User: The target is dihydrofolate reductase type 2 from Escherichia coli.

Target sequence: MDQHNNGVSTLVAGQFALPSHATFGLGDRVRKKSGAAWQGQVVGWYCTKLTPEGYAVESESHPGSVQIYPVAALERVA

Starting antibody Fv: VH: EVQLVESGGGLVQPGRSLRLSCTASGFTFSDYDMDWVRQAPGKGLEWVAEIDKESIEYHTEYAESVKGRFTISRDDSKSIVYLQMNSLRTEDTALYYCTRGKTDTSGPYVAFWFDVWGKGTTVTVSS VL: DIQMTQSPSSVSASVGDRVTITCRASQSIGNNLNWYQQKPGKAPKLLIYKASTLQSGVPSRFSGSGSGTDFTLTISSLQPEDFASYFCQQNYDSSVTFGGGTKVEME

Computed backbone of the complex, before any changes:
């Protein structure tokens, strides 16, 4: 088990290709499912030992502001 | 009855550490986001930290004033949320409330509010 | 962070008076604004969420209105138990901030 090839988290927009069954793609509009709100477009992807599928989301209200979330924290917005 | 009970407050010197606990009862703890909110003597309310529920993999957020010094965590098997406070400063002196968060995703934007509050536990940071 | 400017900081009022408290956000927050009541020596209690939705068990004399940047809490006929402090709170774009509070006190 175990992946050490991705042990260092790197946020790189558009450079990491997820498998074809990835939950979200570049440009998908997403929001945080609960807690303090965050909403906007997927601008990048990441993975770490603890987060095998994660996304960078640029705020639609504050362009240029980006936060990262595991896939489980996000849902698509119509 | 839904209840939140904070403990672990006290008098500490600047630079020291303290750990607060909040014991929850009367609801399914793992289904809720949990937060800490503080109130300095005679002042208003200041949000401190949040830990999201299990289904969101316990994602955490912190106020800028505490980032790097405070750590929020939870133990769902005991229905407890913790706040580990390191490198305490005099401006951290406050009554610390544990809060339960409610979310509504039915609208165009996620809405979030604190529907249950504990009575608070007092932290005094003084020489 | 989004700043919440709450006014007035205090108001002296009598039982039966209509009391209006306002919050102004430094940017639009849609309807992502909540109101809390805090009596002396007690924890805050939720009154209104999503700007205008009354929390279960809160008397109908409390109402909230507004959207965007300007929000109002109204107590239509002040009762003795309503002398307290009131706080607004926003939760928009992962910024959680409270207004400075309004103390409603007996004239």
């Amino acid at each position: 088990m175990d992946q050490h090839n991705n042990g260092v988290s790197t946020l790189v927009a558009g450079q990491f290709a997820l498998p074809s069954h990835a939950t979200f793609g570049l440009g998908d509009r997403v929001r945080k499912k609960s807690g303090a709100a965050w909403q906007g477009q997927v601008v990048g992807w990441y993975c770490t030992k603890l987060t095998p599928e994660g996304y960078a989301v640029e705020s639609e209200s504050h362009p240029g502001s980006v936060q990262i979330y595991p896939v489980a924290a996000l849902e698509r917005v119509a | 009855e839904v209840q939140l009970v904070e403990s672990g407050g006290g008098l500490v010197q600047p630079g020291r550490s303290l750990r607060l606990s909040c014991t929850a009862s009367g609801f399914t703890f793992s289904d809720y986001d949990m937060d800490w909110v503080r109130q300095a003597p005679g002042k208003g309310l200041e949000w401190v930290a949040e830990i999201d529920k299990e289904s969101i993999e316990y994602h955490t957020e912190y106020a800028e004033s505490v980032k790097g010094r405070f750590t929020i965590s939870r133990d769902d098997s005991k229905s407890i949320v913790y706040l580990q406070m390191n490198s305490l400063r005099t401006e951290d002196t406050a009554l610390y409330y544990c809060t339960r968060g409610k979310t509504d995703t039915s609208g165009p934007y996620v809405a979030f509010w604190f529907d249950v509050w504990g009575k608070g536990t007092t932290v005094t940071v003084s020489s | 962070d989004i700043q919440m400017t709450q006014s007035p900081s205090s108001v002296s009022a009598s039982v039966g008076d209509r009391v209006t408290i306002t919050c102004r956000a430094s940017q639009s927050i849609g309807n992502n604004l909540n109101w809390y009541q805090q009596k002396p020596g007690k924890a805050p209690k939720l009154l209104i969420y999503k700007a205008s939705t009354l929390q279960s068990g809160v008397p109908s004399r409390f109402s909230g209105s507004g959207s965007g940047t300007d929000f109002t809490l109204t107590i239509s006929s002040l009762q003795p138990e309503d002398f307290a402090s009131y706080f607004c709170q926003q939760n928009y774009d992962s910024s959680v901030t409270f207004g400075g509070g309004t103390k409603v006190e007996m004239e």

Reply: Every structure and binding outcome here is computed, and none is measured.

User: Numbering each chain sequentially, the first step changes heavy-chain H to F at position 59 and Y to N at position 109. What happens?

Reply: Predicted binding is essentially unchanged. F59 keeps histidine's contact with target Y69 and also reaches P70, while N109 hydrogen-bonds to target Q39, which tyrosine rested against. Heavy-chain E50 and D52 lose their salt bridges to target K32, perhaps offsetting the gains. The starting antibody remains the working design.

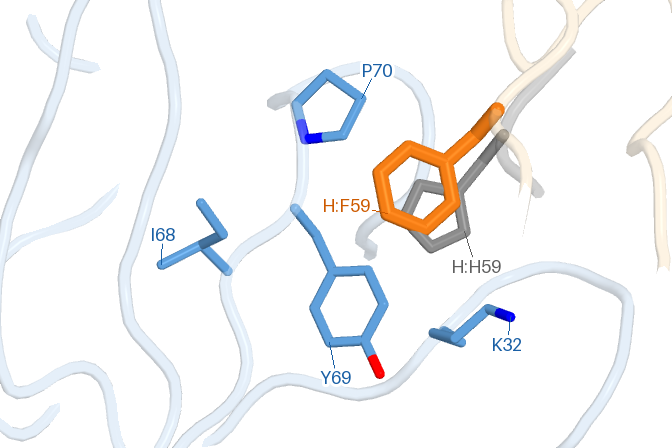
Heavy-chain H to F at position 59, with the old side chain gray, the new one orange, and target K32, I68, Y69 and P70 blue. In every panel, a dashed line is a polar contact in that particular model; some don't hold up in repeat predictions, and the text doesn't count them.

User: What about heavy-chain E to D at position 57 with V to Q at position 110?

Reply: Predicted affinity is higher, and this becomes the working design. In CDR-H3, V110 lay against target R31, whereas Q110 lies along target K32, S34 and A37 and hydrogen-bonds to the G35 backbone. The shorter D57 still touches target A72. An amide plausibly suits this loop's exposed backbone, but the step does not separate the two changes.

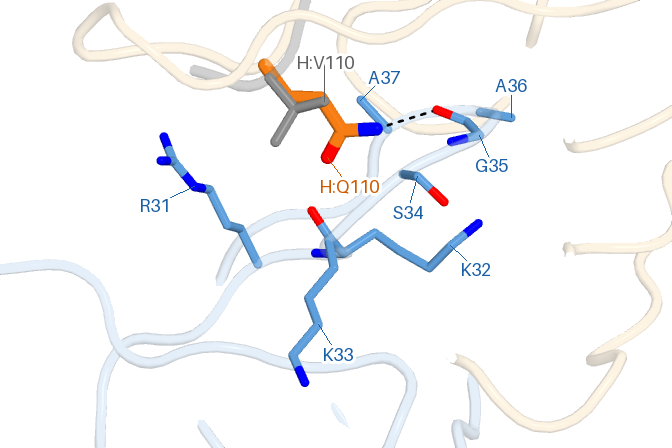
Heavy-chain V to Q at position 110, beside target R31 through A37.

User: Next is heavy-chain D to E at position 33 with T to V at position 105.

Reply: This pair is predicted to destabilize the complex and is dropped. D33 hydrogen-bonded to target S34 and the G35 backbone, but E33 only grazes S34. Heavy-chain D52 also loses its salt bridge to target K32. V105 retains the backbone hydrogen bond to target R31, so the longer acid is the likelier cause, though it is not tested alone.

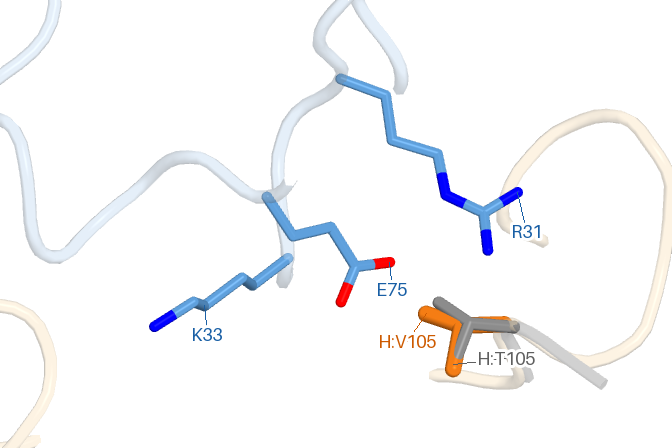
Heavy-chain T to V at position 105, near target R31, K33 and E75.

User: How does heavy-chain I to E at position 56 fare?

Reply: Predicted affinity stays about level, so the working design keeps I56. In CDR-H2, isoleucine touched target K33 and A73. Glutamate does too, adding contact with A72 and a hydrogen bond to S34. Losses elsewhere may cancel this, including the backbone hydrogen bond from heavy-chain G107 to target R31.

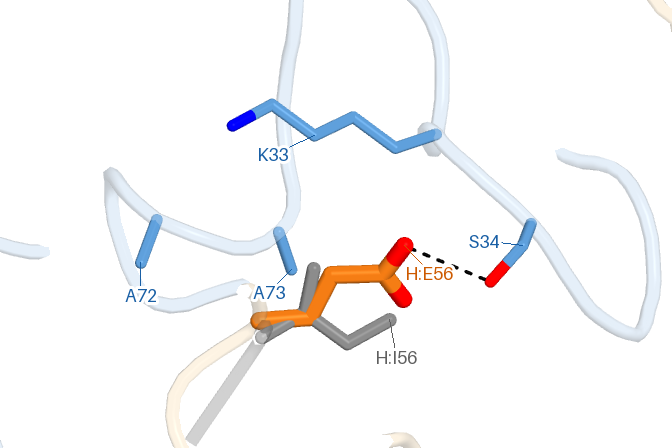
Heavy-chain I to E at position 56, with target K33, S34, A72 and A73.

User: And light-chain Q to Y at position 27?

Reply: It leaves predicted binding much the same and is not adopted. Glutamine's hydrogen bond to target H62 gives way to a ring resting on S61 and H62. Light-chain Y92 gains contact with target A37 and W38, while light-chain S94 loses its backbone hydrogen bond to A37, apparently an even trade.

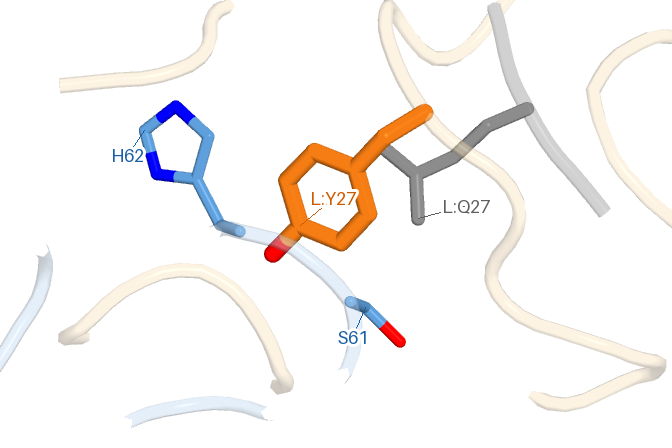
Light-chain Q to Y at position 27, beside target S61 and H62.

User: What follows from heavy-chain T to E at position 105 with Q to F at position 110?

Reply: Predicted binding is sharply reduced, and both are discarded. T105 bonded through its backbone to target R31, and Q110 fitted against the loop around target G35. The variant cannot be placed reliably, so its contacts are unknown. A rigid ring might crowd that loop, but the new charge could also matter.

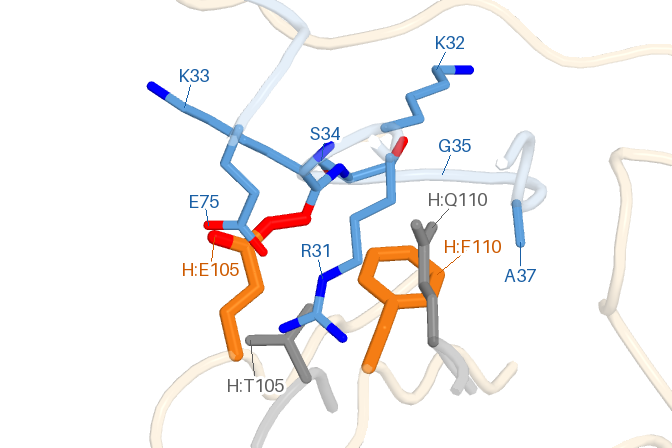
Heavy-chain Q to F at position 110 and T to E at position 105, with target R31 through G35, A37 and E75.

User: Suppose heavy-chain Q to A at position 110 comes with light-chain D to P at position 93.

Reply: There is little difference in predicted affinity. A110 gives up the bond to target G35 and only brushes R31, K32 and A37. P93 still touches target W38 and leans on H62 instead of hydrogen-bonding to it. The contacts do not explain why these losses cost so little. The working design stands.

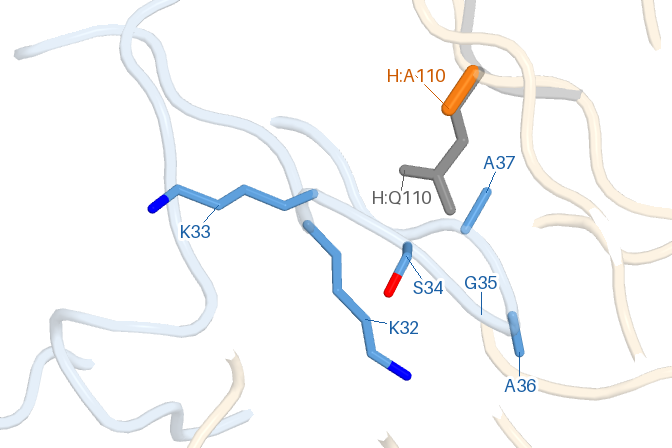
Heavy-chain Q to A at position 110, alongside target K32 through A37.

User: What about heavy-chain K to N at position 53 with Q to L at position 110?

Reply: Predicted binding is about unchanged, and neither is kept. Both residues at position 53 merely skim target S34. L110 rests on target K33 and S34 without bonding to G35, whose backbone gains a hydrogen bond from light-chain N91. That compensation may help the loop tolerate a nonpolar neighbour.

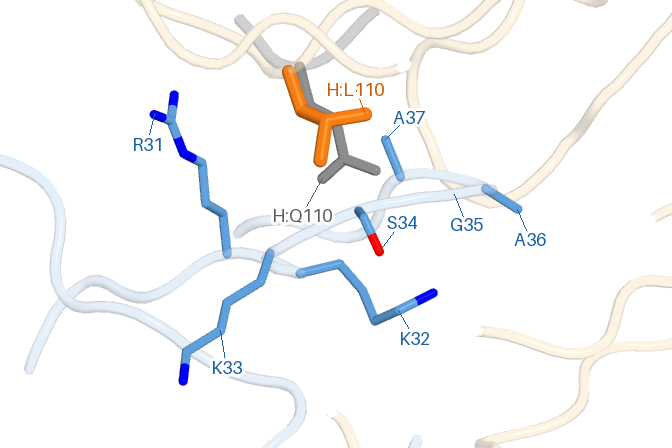
Heavy-chain Q to L at position 110, with target R31 through A37.

User: And heavy-chain Q to W at position 110 alone?

Reply: Predicted affinity is far lower, so Q110 stays. Glutamine fitted against target K32, S34 and A37, but the tryptophan variant has no dependable modelled arrangement. Since alanine and leucine were tolerated in their pairs and the phenylalanine pair was not, this site probably lacks room for an aromatic ring.

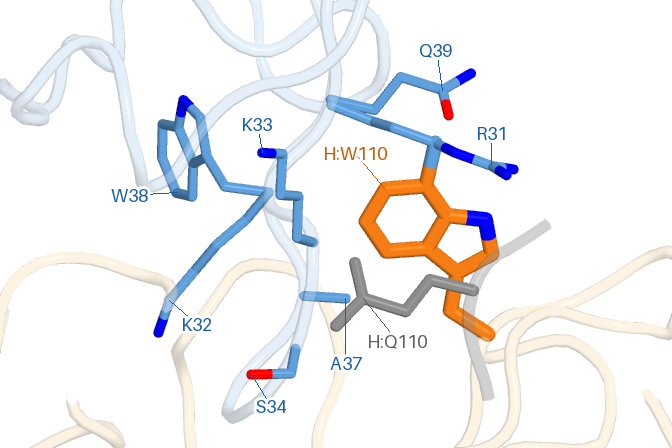
Heavy-chain Q to W at position 110, near target R31 through S34 and A37 through Q39.

User: The next step combines heavy-chain F to L at position 112 with light-chain S to N at position 94.

Reply: Together they are predicted to destabilize the complex slightly, and are set aside. L112 still touches target G35, and N94 preserves serine's backbone hydrogen bond to target A37 and its contact with W38. Light-chain N91 loses its backbone pairing with A37, which may contribute, although other contacts form nearby.

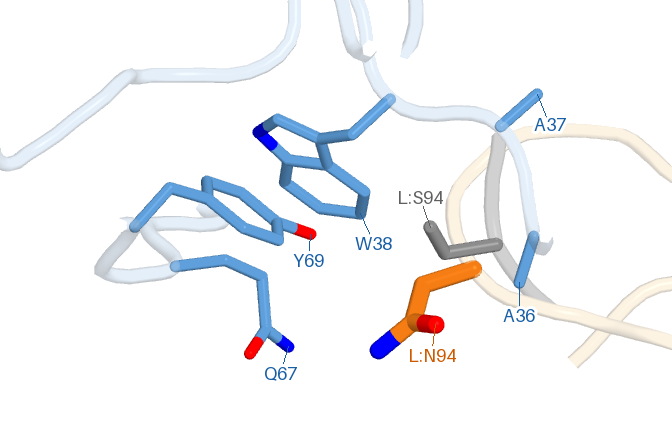
Light-chain S to N at position 94, with target A36, A37, W38, Q67 and Y69.

User: What do heavy-chain H to W at position 59 and Y to W at position 109 do?

Reply: Predicted affinity hardly moves. W59 adds target I68 to histidine's contacts with Y69 and P70. W109 spreads over target A37, W38 and Q39, where tyrosine only grazed R31 and Q39. However, heavy-chain D52 loses its salt bridge to target K32, and heavy-chain I56 leaves target K33 and A73. The added surface seems to come at its neighbours' expense, and the working design is retained.

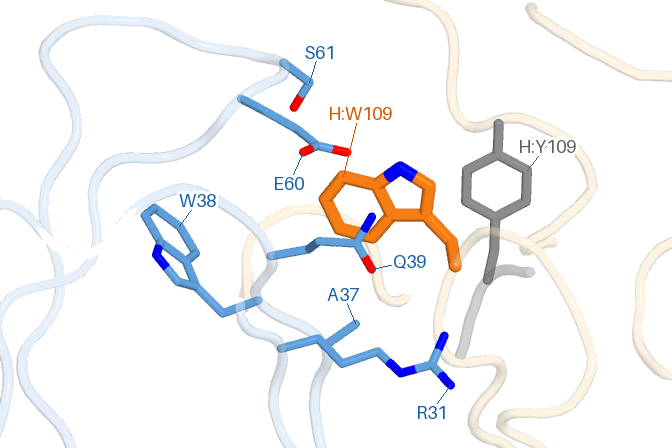
Heavy-chain Y to W at position 109, near target R31, A37, W38, Q39 and E60.

User: How about light-chain Q to N at position 27 with Y to L at position 92?

Reply: Predicted binding holds roughly steady, and the pair is not carried forward. The shorter N27 loses the hydrogen bond to target H62, and L92 gives up tyrosine's contact with target S61, scarcely reaching A37. New hydrogen bonds from light-chain N91 and D93 to the target backbone at G35 and A37 may compensate.

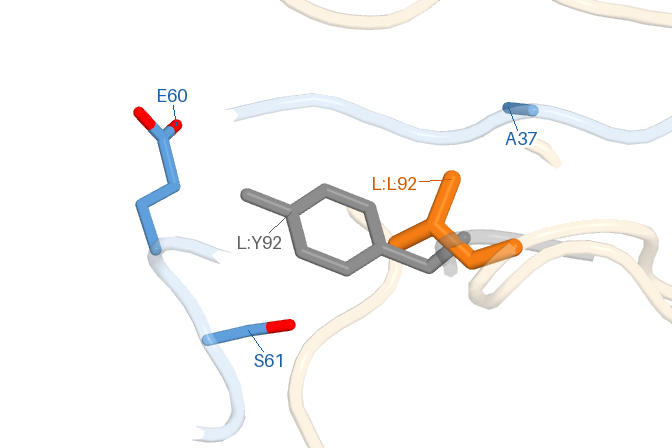
Light-chain Y to L at position 92, beside target A37, E60 and S61.

User: Next come heavy-chain I to W at position 56 and F to N at position 112.

Reply: They are predicted to destabilize the complex greatly, and neither is kept. I56 sat against target K33 and A73, and F112 covered target G35. The new placement is too uncertain to read contacts from. Added bulk at 56 or lost nonpolar cover at 112 could be responsible.

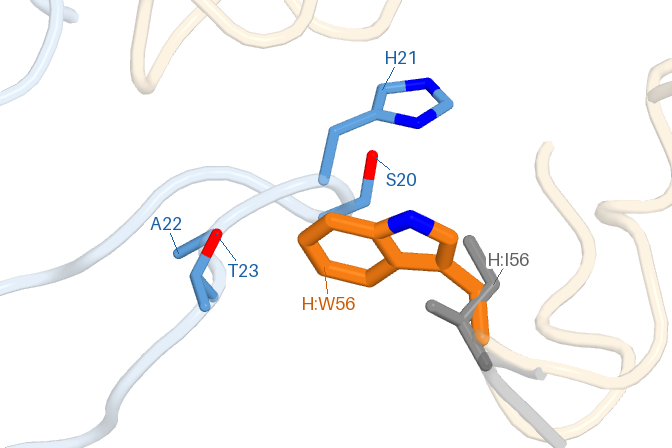
Heavy-chain I to W at position 56, with the old binder laid onto the new pose and target S20 through T23 drawn.

User: What if heavy-chain I to E at position 56 and light-chain Q to Y at position 27 are made together?

Reply: Predicted binding is improved, and both enter the working design. E56 keeps isoleucine's contacts with target K33 and A73, reaches A72 and hydrogen-bonds to S34. Y27 now rests on target H62 while preserving the hydrogen bond glutamine made. Heavy-chain K53 also bonds to target S34, and light-chain D93 pairs with the target A37 backbone. Neither change helped alone, so the benefit appears to need both.

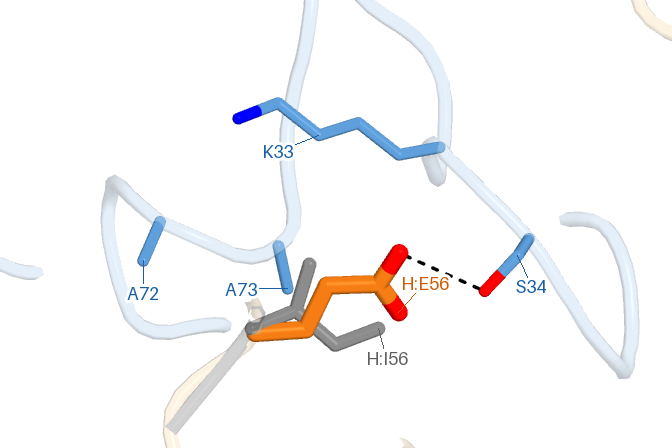
Heavy-chain I to E at position 56, among target K33, S34, A72 and A73.

User: From there, what about heavy-chain E to I at position 56 with Q to V at position 110?

Reply: Predicted affinity is lower, so E56 and Q110 stay. I56 loses the hydrogen bond to target S34 and the contact with A72. V110 touches target R31 in place of glutamine's bonds to the S34 and G35 backbone. Neither nonpolar side chain can hydrogen-bond to the loop, a plausible cost when both are changed at once.

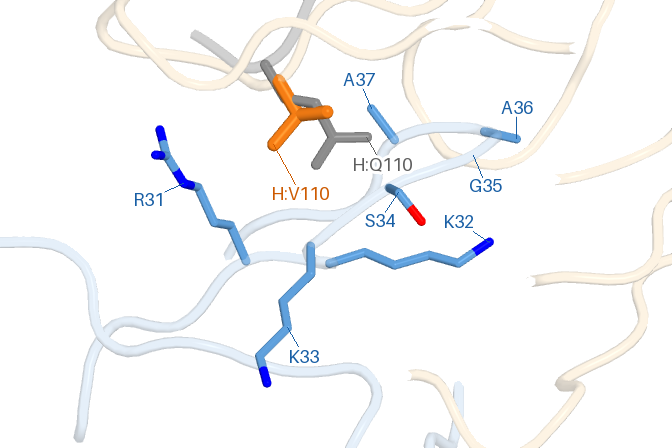
Heavy-chain Q to V at position 110, alongside target R31 through A37.

User: And heavy-chain T to S at position 103?

Reply: Predicted affinity is much higher, and S103 joins the working design. Like threonine, serine touches target S34 and hydrogen-bonds to the G35 backbone. Heavy-chain Q110 gains contact with target K33, while it and heavy-chain K53 lose hydrogen bonds to S34. Removing a methyl group may ease a tight fit, but the contacts do not explain so large a gain.

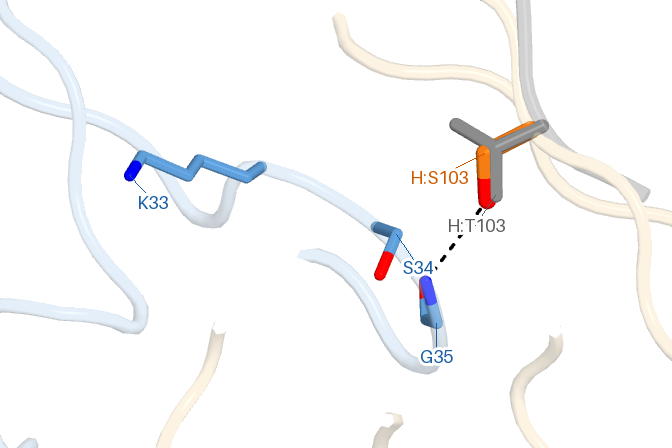
Heavy-chain T to S at position 103, beside target K33, S34 and G35.

User: Which design is best overall?

Reply: It is this working design, carrying heavy-chain E56, D57, S103 and Q110 with light-chain Y27. Its predicted binding is greatly improved over the start, and its interface is modelled with moderate confidence.

Final sequence: VH: EVQLVESGGGLVQPGRSLRLSCTASGFTFSDYDMDWVRQAPGKGLEWVAEIDKESEDYHTEYAESVKGRFTISRDDSKSIVYLQMNSLRTEDTALYYCTRGKSDTSGPYQAFWFDVWGKGTTVTVSS VL: DIQMTQSPSSVSASVGDRVTITCRASYSIGNNLNWYQQKPGKAPKLLIYKASTLQSGVPSRFSGSGSGTDFTLTISSLQPEDFASYFCQQNYDSSVTFGGGTKVEME

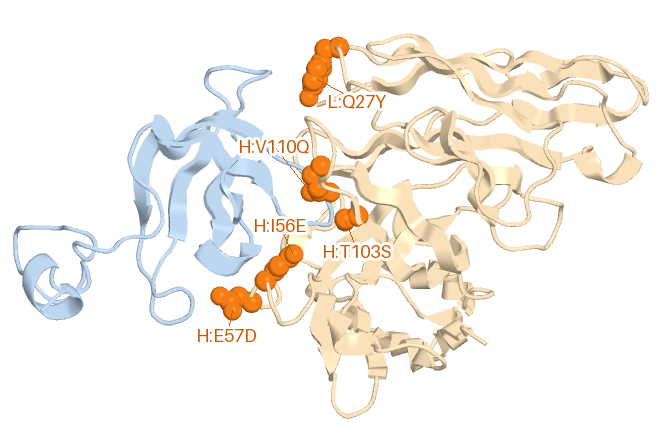
The whole final complex, with the target pale blue, the binder pale orange, and side chains that differ from the start as orange spheres.

User: What does this target want from a binder?

Reply: The predictions favor a close, largely polar fit around target K32 through W38. On the heavy chain, that means a short acid at 33 and a small hydroxyl residue at 103 for target S34 and G35, acids at 50 and 52 for the A36 backbone and K32, and F112 over G35. Heavy-chain Q110 suits the same loop, though alanine and leucine are tolerated in paired changes. Light-chain N91, D93 and S94 hold the target backbone at A37.

Further out, the predictions favor heavy-chain E56 near target K33 and S34 together with light-chain Y27 on target H62. Larger rings at heavy-chain 59 and 109 bring no net gain. Above all, the predictions argue against aromatic bulk at heavy-chain 110. With less certainty, because the changes came in pairs, they also discourage lengthening heavy-chain D33, placing tryptophan at heavy-chain 56 and replacing heavy-chain F112.